Researcher: The target is an ArsR-family DNA-binding transcriptional regulator from Alphaproteobacteria, and the design is a 73-residue minibinder.

Target: MTTTSPNARALAALGHDARLSIFRLLVKAGDDGLRVSDIGEHLGLAPSTLAHHLSTLVDAGLVLQDKQGREVFNRVDFPAMRALVGFLTSECCAGVSVLRAEDAA

Starting binder: SSSDDDETSARVSLMKVFIKQPDVFRELMAAMGIDVSDEQFRKMLKQNAKFVKENAGDDDDDLEEIDAFLAAS

Computed backbone of the complex, before any changes:
């Protein structure tokens, strides 16, 4: 296991145009996720390139893979995404509140 | 330590992507329930751009785009 922090790995995984596009697509798919072939068709990515990018996202803890028979479904680990977005907003945007009207009321 | 440098480099890489595609960043924040005003969002992008400029190498090709963004805002 590397000593790279979970935040550093997640940041690096999303700091690539293709991986960001994959991640966006999976966020839209929700808890159901998408098959590798669905992702490749939507984004026009070669299968070997897509497999490499998905592996990077999985290793970073941002994507979960679930085998359903012969197929592998890819879905976002939403708790991990929430932690990453919180990290990004805490340092540069300390005054931004995510709990404004809903909790204050 | 060297893990701090890795995190800074990774953050710079991601912030560059978000500066180039701010609508993607806003979509991801919205998916997480983070709602910010247009002015707060612009301030976030400007601070991200400043962070990139302060922590990227001087030979980084993206610095011209970052400078243009900062000058326009």
């Amino acid at each position: 296991m590397t000593t790279t922090s979970p935040n550093a790995r997640a940041l690096a995984a999303l700091g690539h145009d293709a991986r960001l596009s994959i991640f966006r697509l999976l966020v839209k798919a929700g808890d159901d996720g998408l098959r590798v072939s669905d992702i490749g068709e939507h984004l026009g990515l070669a299968p070997s390139t897509l497999a490499h990018h998905l592996s990077t996202l999985v290793d970073a803890g941002l994507v979960l893979q679930d085998k359903q028979g012969r197929e592998v479904f890819n879905r976002v680990d939403f708790p991990a995404m929430r932690a990453l977005v919180g990290f990004l907003t805490s340092e540069c945007c300390a005054g931004v509140s995510v709990l404004r009207a809903e909790d204050a009321a | 330590s060297s893990s701090d440098d890795d995190e800074t480099s990774a953050r710079v890489s991601l912030m560059k992507v978000f500066i180039k595609q701010p609508d993607v960043f806003r979509e991801l924040m919205a998916a997480m329930g983070i709602d910010v005003s247009d002015e707060q969002f612009r301030k976030m992008l400007k601070q991200n751009a400043k962070f990139v400029k302060e922590n990227a190498g001087d030979d980084d090709d993206d610095l011209e785009e970052i400078d243009a963004f900062l000058a326009a805002s």

Where is the site?

Modeller: It spans the target's helical stretches A8–L14, D17–K28 and M81–C92, plus nearby loops. All structures and outcomes here are computed predictions about the interface, not measurements.

Researcher: What does V17L do in binder helix 1?

Modeller: It is expected to give a stronger binder, and becomes the baseline for further edits. The starting design has no reliable placement, whereas the leucine now rests against target L14. Its extra reach probably helps seat the helix.

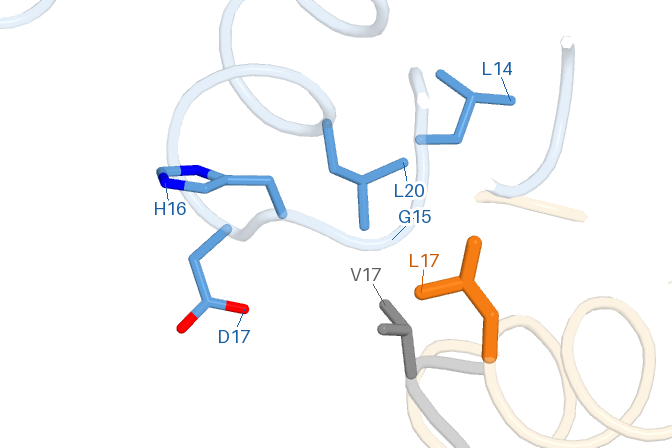
V17L near target L14 and L20, with the old side chain gray, the new one orange and target residues blue. These views use one predicted model apiece and draw its polar contacts as dashes; a bond that most other predictions lack is treated as absent in the text.

Researcher: And E7S+R11M+L28S+Q47E?

Modeller: A far weaker binder is expected, with no dependable pose. Binder R11 had a salt bridge to target E91 and a hydrogen bond to target F87's backbone, while binder L28 lay against target F23, V27, M81 and V85. Serine would cover that greasy patch poorly, though no edit is isolated.

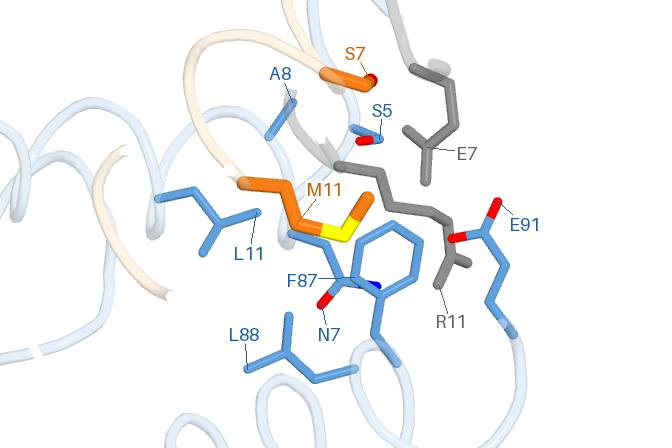
R11M and E7S near target F87 and E91.

Researcher: What about A31M+Q40I?

Modeller: This variant is expected to bind more weakly. Binder A31 only grazed target V27, F78 and M81, as binder Q40 did target V98. Methionine may not fit there, but the pose is too uncertain to tell.

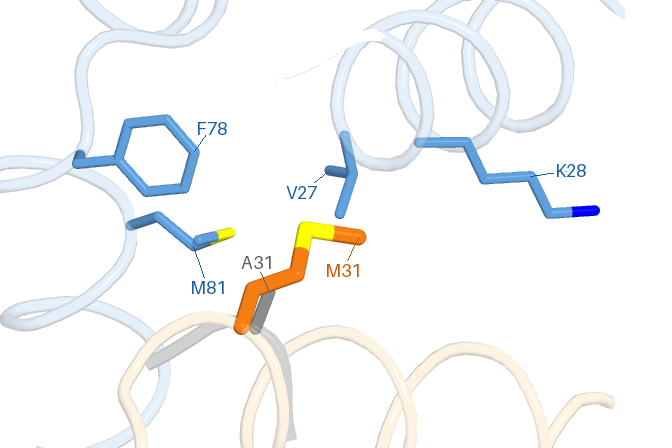
A31M, overlaid on the earlier pose, near target V27, F78 and M81.

Researcher: How does A10F+M15Y+E27Y+M44Y fare?

Modeller: It is predicted to be a much weaker binder, without a settled position. Tyrosine cannot keep binder E27's salt bridge to target R24, and phenylalanine may crowd the spot where binder A10 met target A8.

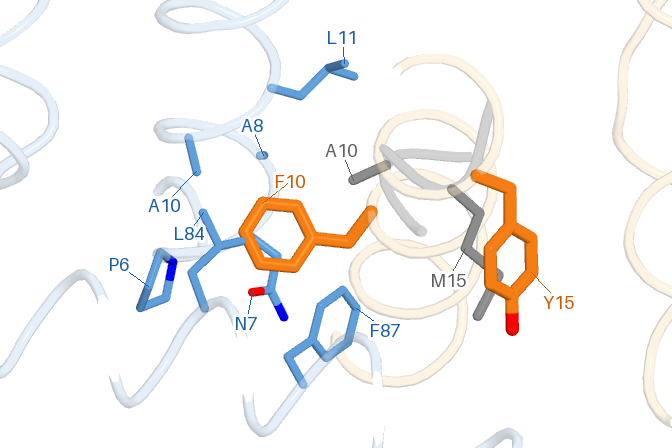
A10F and M15Y, overlaid on the earlier pose, near target A8 and F87.

Researcher: And E7K+A31F?

Modeller: Expect a far weaker binder, again without reliable docking. One edit reverses a charge beside target F87; the other adds a ring near target V27 and M81. Both variants enlarging binder A31 lose ground, which hints at limited room.

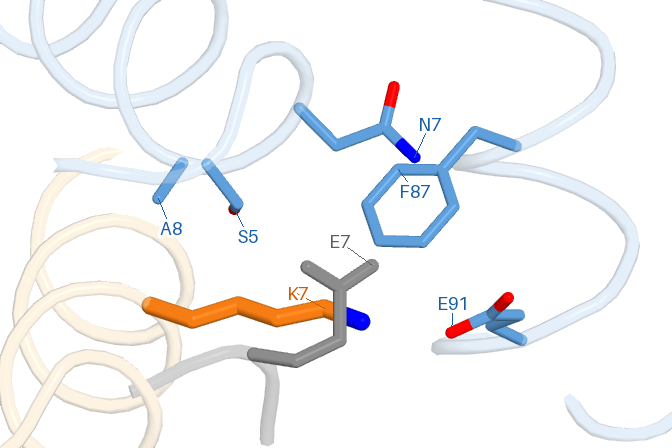
E7K near target F87 and E91.

Researcher: What comes of A10Y+R11Y+F18W+M32I?

Modeller: Predicted binding is much weaker, and no clear pose emerges. Larger rings replace the side chains that met target A8, F87 and L88, and the salt bridge to target E91 becomes impossible. Crowding along helix 1 is plausible.

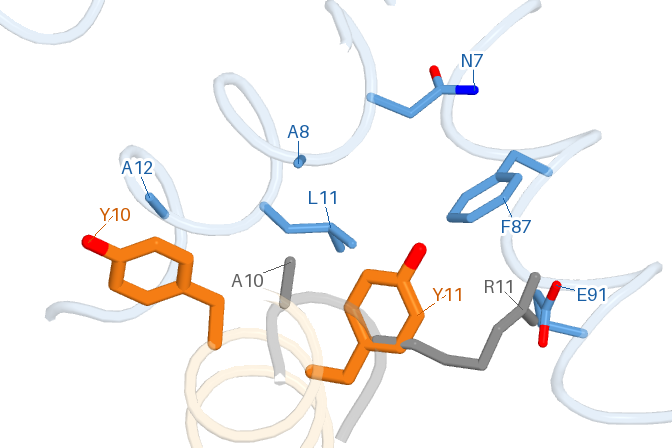
R11Y and A10Y near target A8, F87 and E91.

Researcher: What about M32Q+N48F?

Modeller: This is expected to be a far stronger binder, and both edits join the baseline. In helix 3, binder N48 touched only target C92; phenylalanine also reaches target L88 and C93. In helix 2, glutamine keeps methionine's contacts with target M81, R82 and V85. Added hydrophobic burial may explain the gain, though the edits are not separated. Binder R11 meanwhile loses its salt bridge.

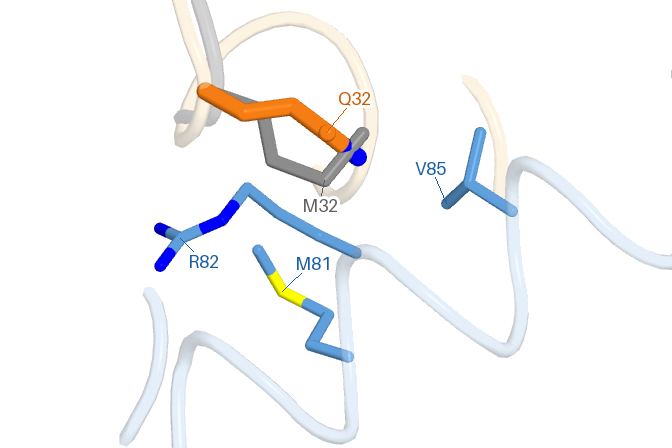
M32Q beside target M81, R82 and V85.

Researcher: How about L14A+M15I in helix 1?

Modeller: A weaker binder is expected. Binder L14 lay against target L11, F87 and L88, but alanine reaches only the first. Isoleucine gives up binder M15's contacts with target L88 and C92. Both edits seem to uncover hydrophobic surface.

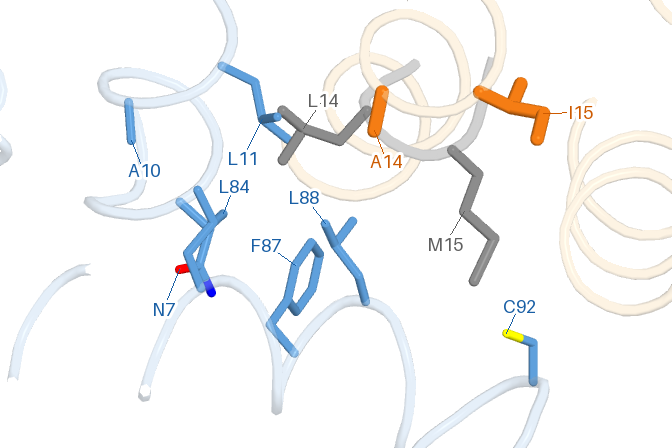
L14A and M15I near target L11, F87, L88 and C92.

Researcher: And D23E+Q47A?

Modeller: Expected binding is about the same, so the baseline stays. Either acidic residue only brushes target R24. Alanine loosens binder Q47's contact with target C92, suggesting that contact contributes little.

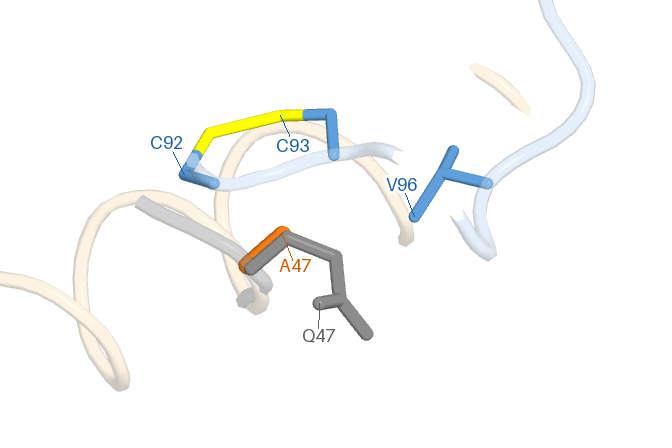
Q47A near target C92 and C93.

Researcher: What does R11W+Q40L do?

Modeller: It is expected to make a far weaker binder, with no trustworthy placement. Binder R11 hydrogen-bonded to target F87's backbone, where a rigid indole may fit badly. Binder Q40 only skimmed target V98, but its edit could contribute.

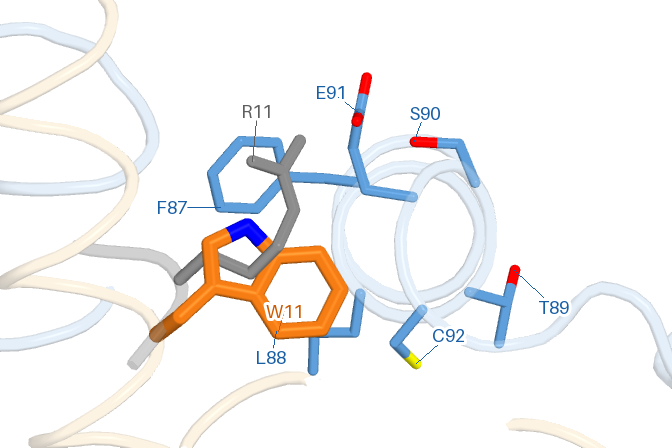
R11W, overlaid on the earlier pose, near target F87 and E91.

Researcher: And A10L+F25D+Q47L+F51L?

Modeller: The prediction is a much weaker binder that finds no definite pose. Binder F25, in helix 2, covered target V85, L88 and T89. Burying aspartate's charge there is probably costly, although the other edits cloud the attribution.

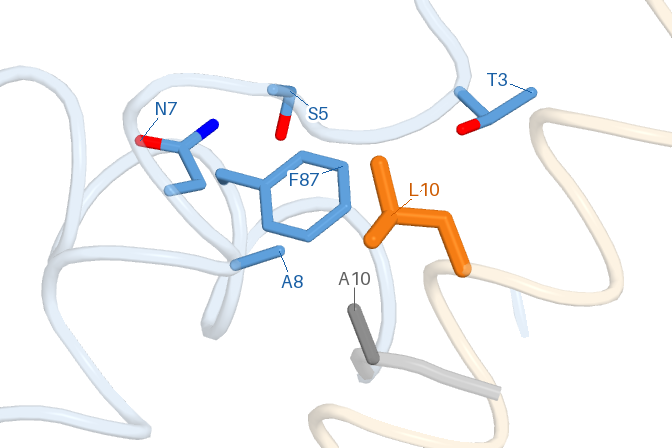
A10L near target N7 and A8.

Researcher: What happens with L14I+L17Y?

Modeller: Binding is expected to be far weaker. Isoleucine loses target F87, and tyrosine meets target G15 instead of target L14. Binder A10, S13 and Q21 lose contacts too, suggesting a disturbed fit that a new hydrogen bond from binder Q32 to target F78's backbone cannot offset.

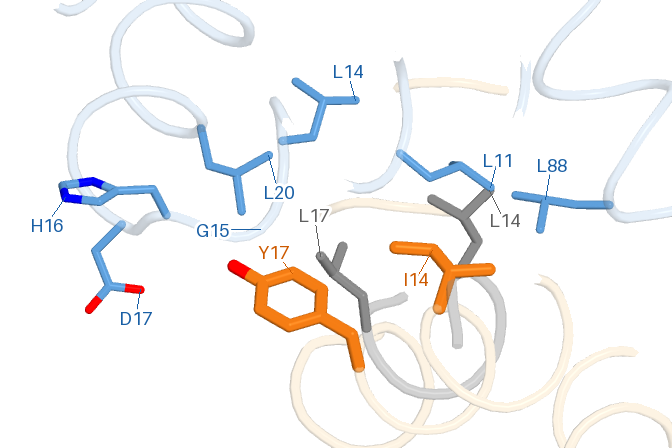
L14I and L17Y near target L11, L14, G15 and L88.

Researcher: And R11E+F48I?

Modeller: That is expected to be a much weaker binder. Glutamate loses the hydrogen bond to target F87 and brings negative charge close to target E91. Isoleucine keeps target C92 but loses target L88 and C93. Repulsion and reduced burial may both matter.

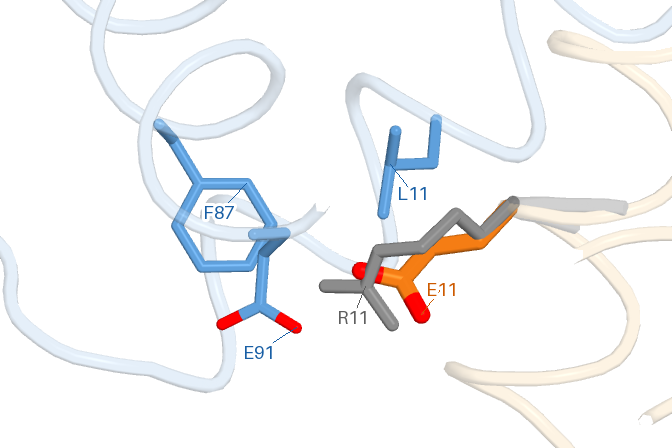
R11E near target L11, F87 and E91, with the old binder overlaid on the new pose.

Researcher: What about L14I alone?

Modeller: It suffices to make the predicted binding far weaker. The side chain trades target F87 and L88 for target L14, while binder R11 loses its backbone hydrogen bond and regains its salt bridge. Isoleucine matches leucine in size but branches nearer the backbone, so shape appears decisive.

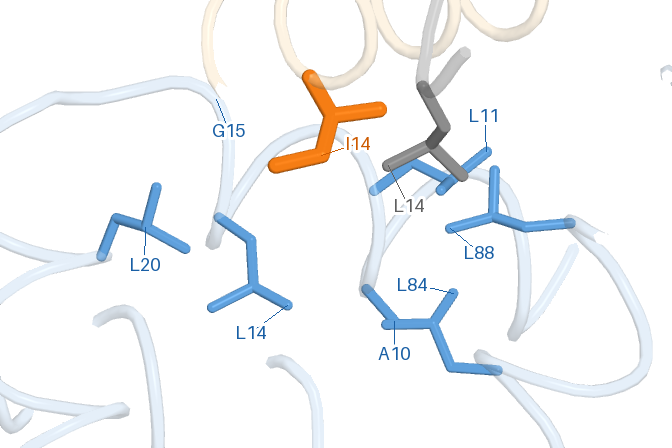
L14I near target L11, L14 and L88.

Researcher: How does D23W+V36F fare?

Modeller: A far weaker binder is expected. Tryptophan, like aspartate, hardly reaches target R24. The loop residue at binder position 36 goes from grazing target L99 to resting on target V98, and other contacts appear. These contacts do not explain the loss.

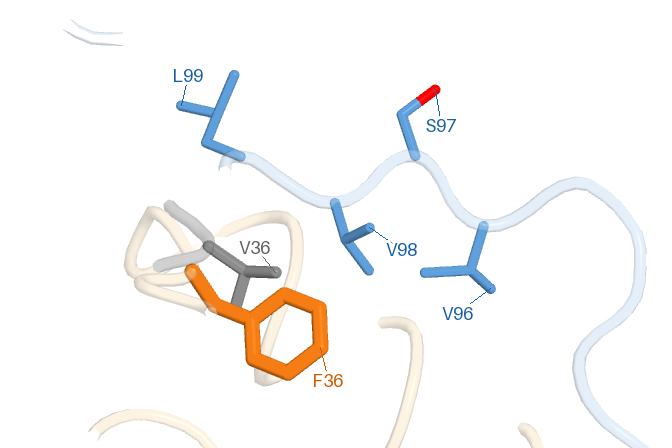
V36F near target V98 and L99.

Researcher: And L17P?

Modeller: It is expected to bind much more weakly. The contact with target L14 disappears, and proline finds no lasting replacement. Lacking a backbone amide hydrogen, it probably also distorts helix 1.

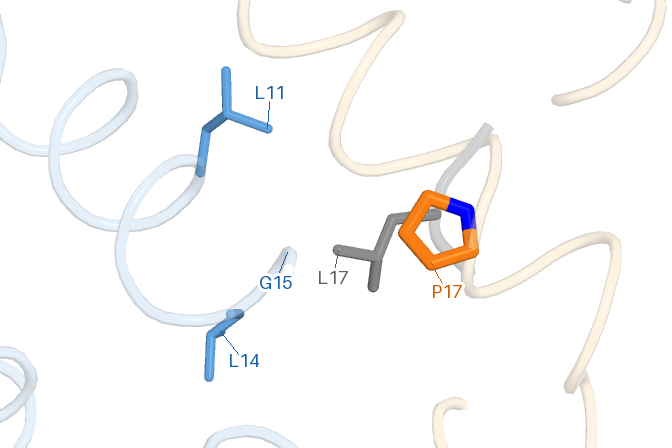
L17P near target L11, L14 and G15.

Researcher: What comes of V24A+M44I?

Modeller: A stronger binder is expected, and it becomes the baseline. Alanine keeps target R24 but releases target L20, while isoleucine loses methionine's contact with target C93. The binder shifts, bringing its A10 onto target L11 and A12, and its R11 onto target L11 without the hydrogen bond to target F87. The benefit may lie in this reseating.

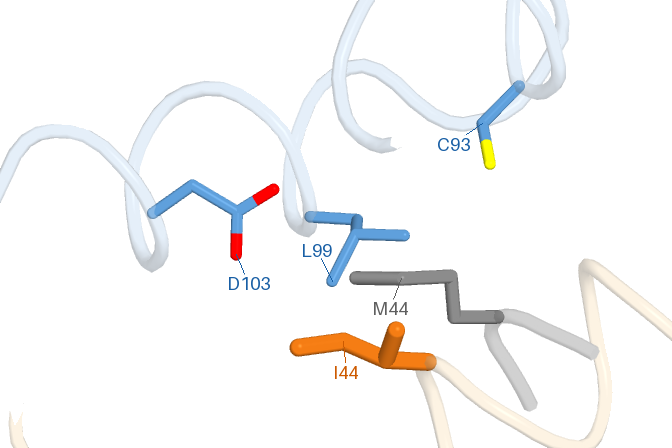
M44I near target C93 and L99.

Researcher: And D23E+G57D?

Modeller: Predicted binding is essentially unchanged, and neither edit is kept. Binder position 23 still only brushes target R24, and loop position 57 makes no lasting contact. A new hydrogen bond from binder E7 to target S5 brings no evident benefit.

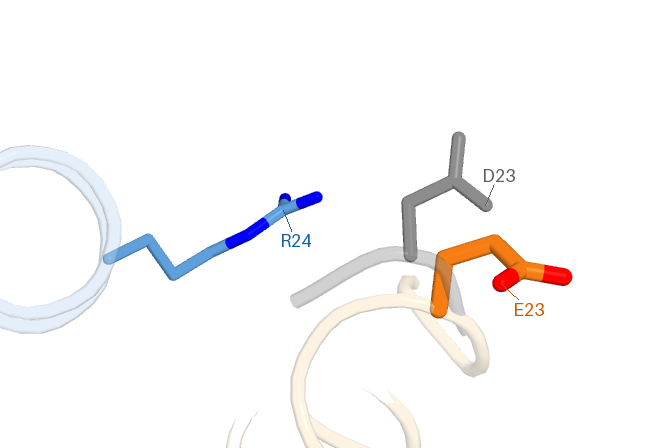
D23E beside target R24.

Researcher: What about D6E+R11L+Q32A+E64P?

Modeller: This variant is expected to be a stronger binder, and its edits are kept. Leucine retains arginine's contacts with target L11 and F87, which plausibly suit an apolar partner, and drops target E91. Alanine still meets target M81, R82 and V85, although binder L28 leaves target M81 and V85. Binder E6 and P64 make no persistent contact. No single edit can take the credit.

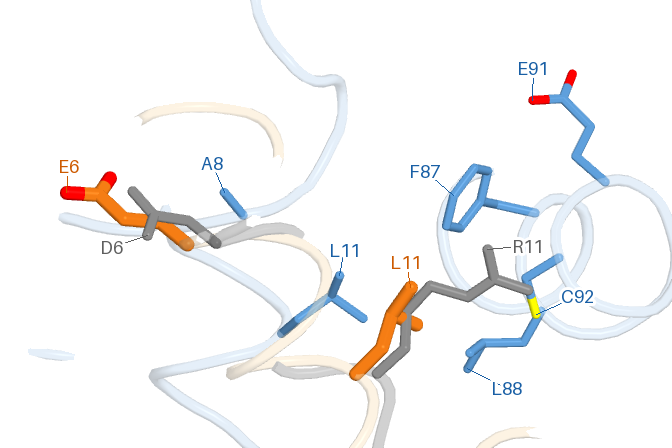
R11L and D6E near target A8, L11, F87 and E91.

Researcher: Which design is best overall?

Modeller: That one, carrying D6E+R11L+V17L+V24A+M32A+M44I+N48F+E64P. It is expected to be a far stronger binder than the start, and its modelled interface is confident.

Final binder: SSSDDEETSALVSLMKLFIKQPDAFRELMAAAGIDVSDEQFRKILKQFAKFVKENAGDDDDDLPEIDAFLAAS

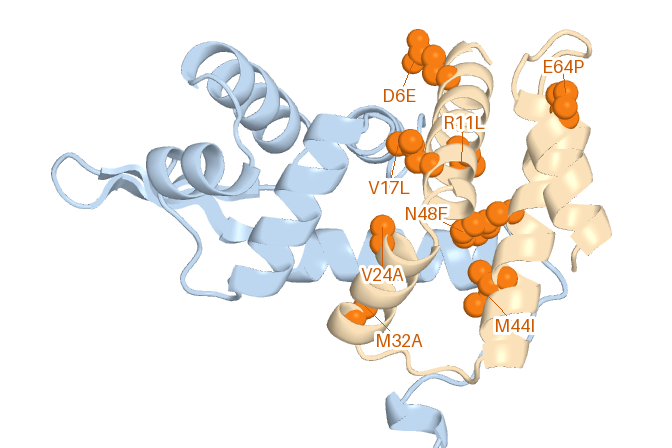
The final complex, with the target pale blue, the binder pale orange and side chains changed from the start as orange spheres.

Researcher: What does this target want from a binder?

Modeller: The predictions favor a closely fitted, largely hydrophobic face. In helix 1, binder A10, L11, L14 and L17 together cover target L11, A12, L14–D17, L20 and F87. Single edits support leucine at binder positions 14 and 17; the remaining evidence comes from combinations.

In helix 2, binder F25, L28 and M29 cover target F23, V85, L88 and T89, binder E27 pairs with target R24, and alanine suffices at positions 24 and 32. In helix 3, phenylalanine appears favored at position 48, beside target C93.

The predictions disfavor isoleucine at binder position 14 and proline at 17. More tentatively, they argue against bulk at 10 and 31, aromatic or acidic residues at 11, and polar replacements at 25 and 28.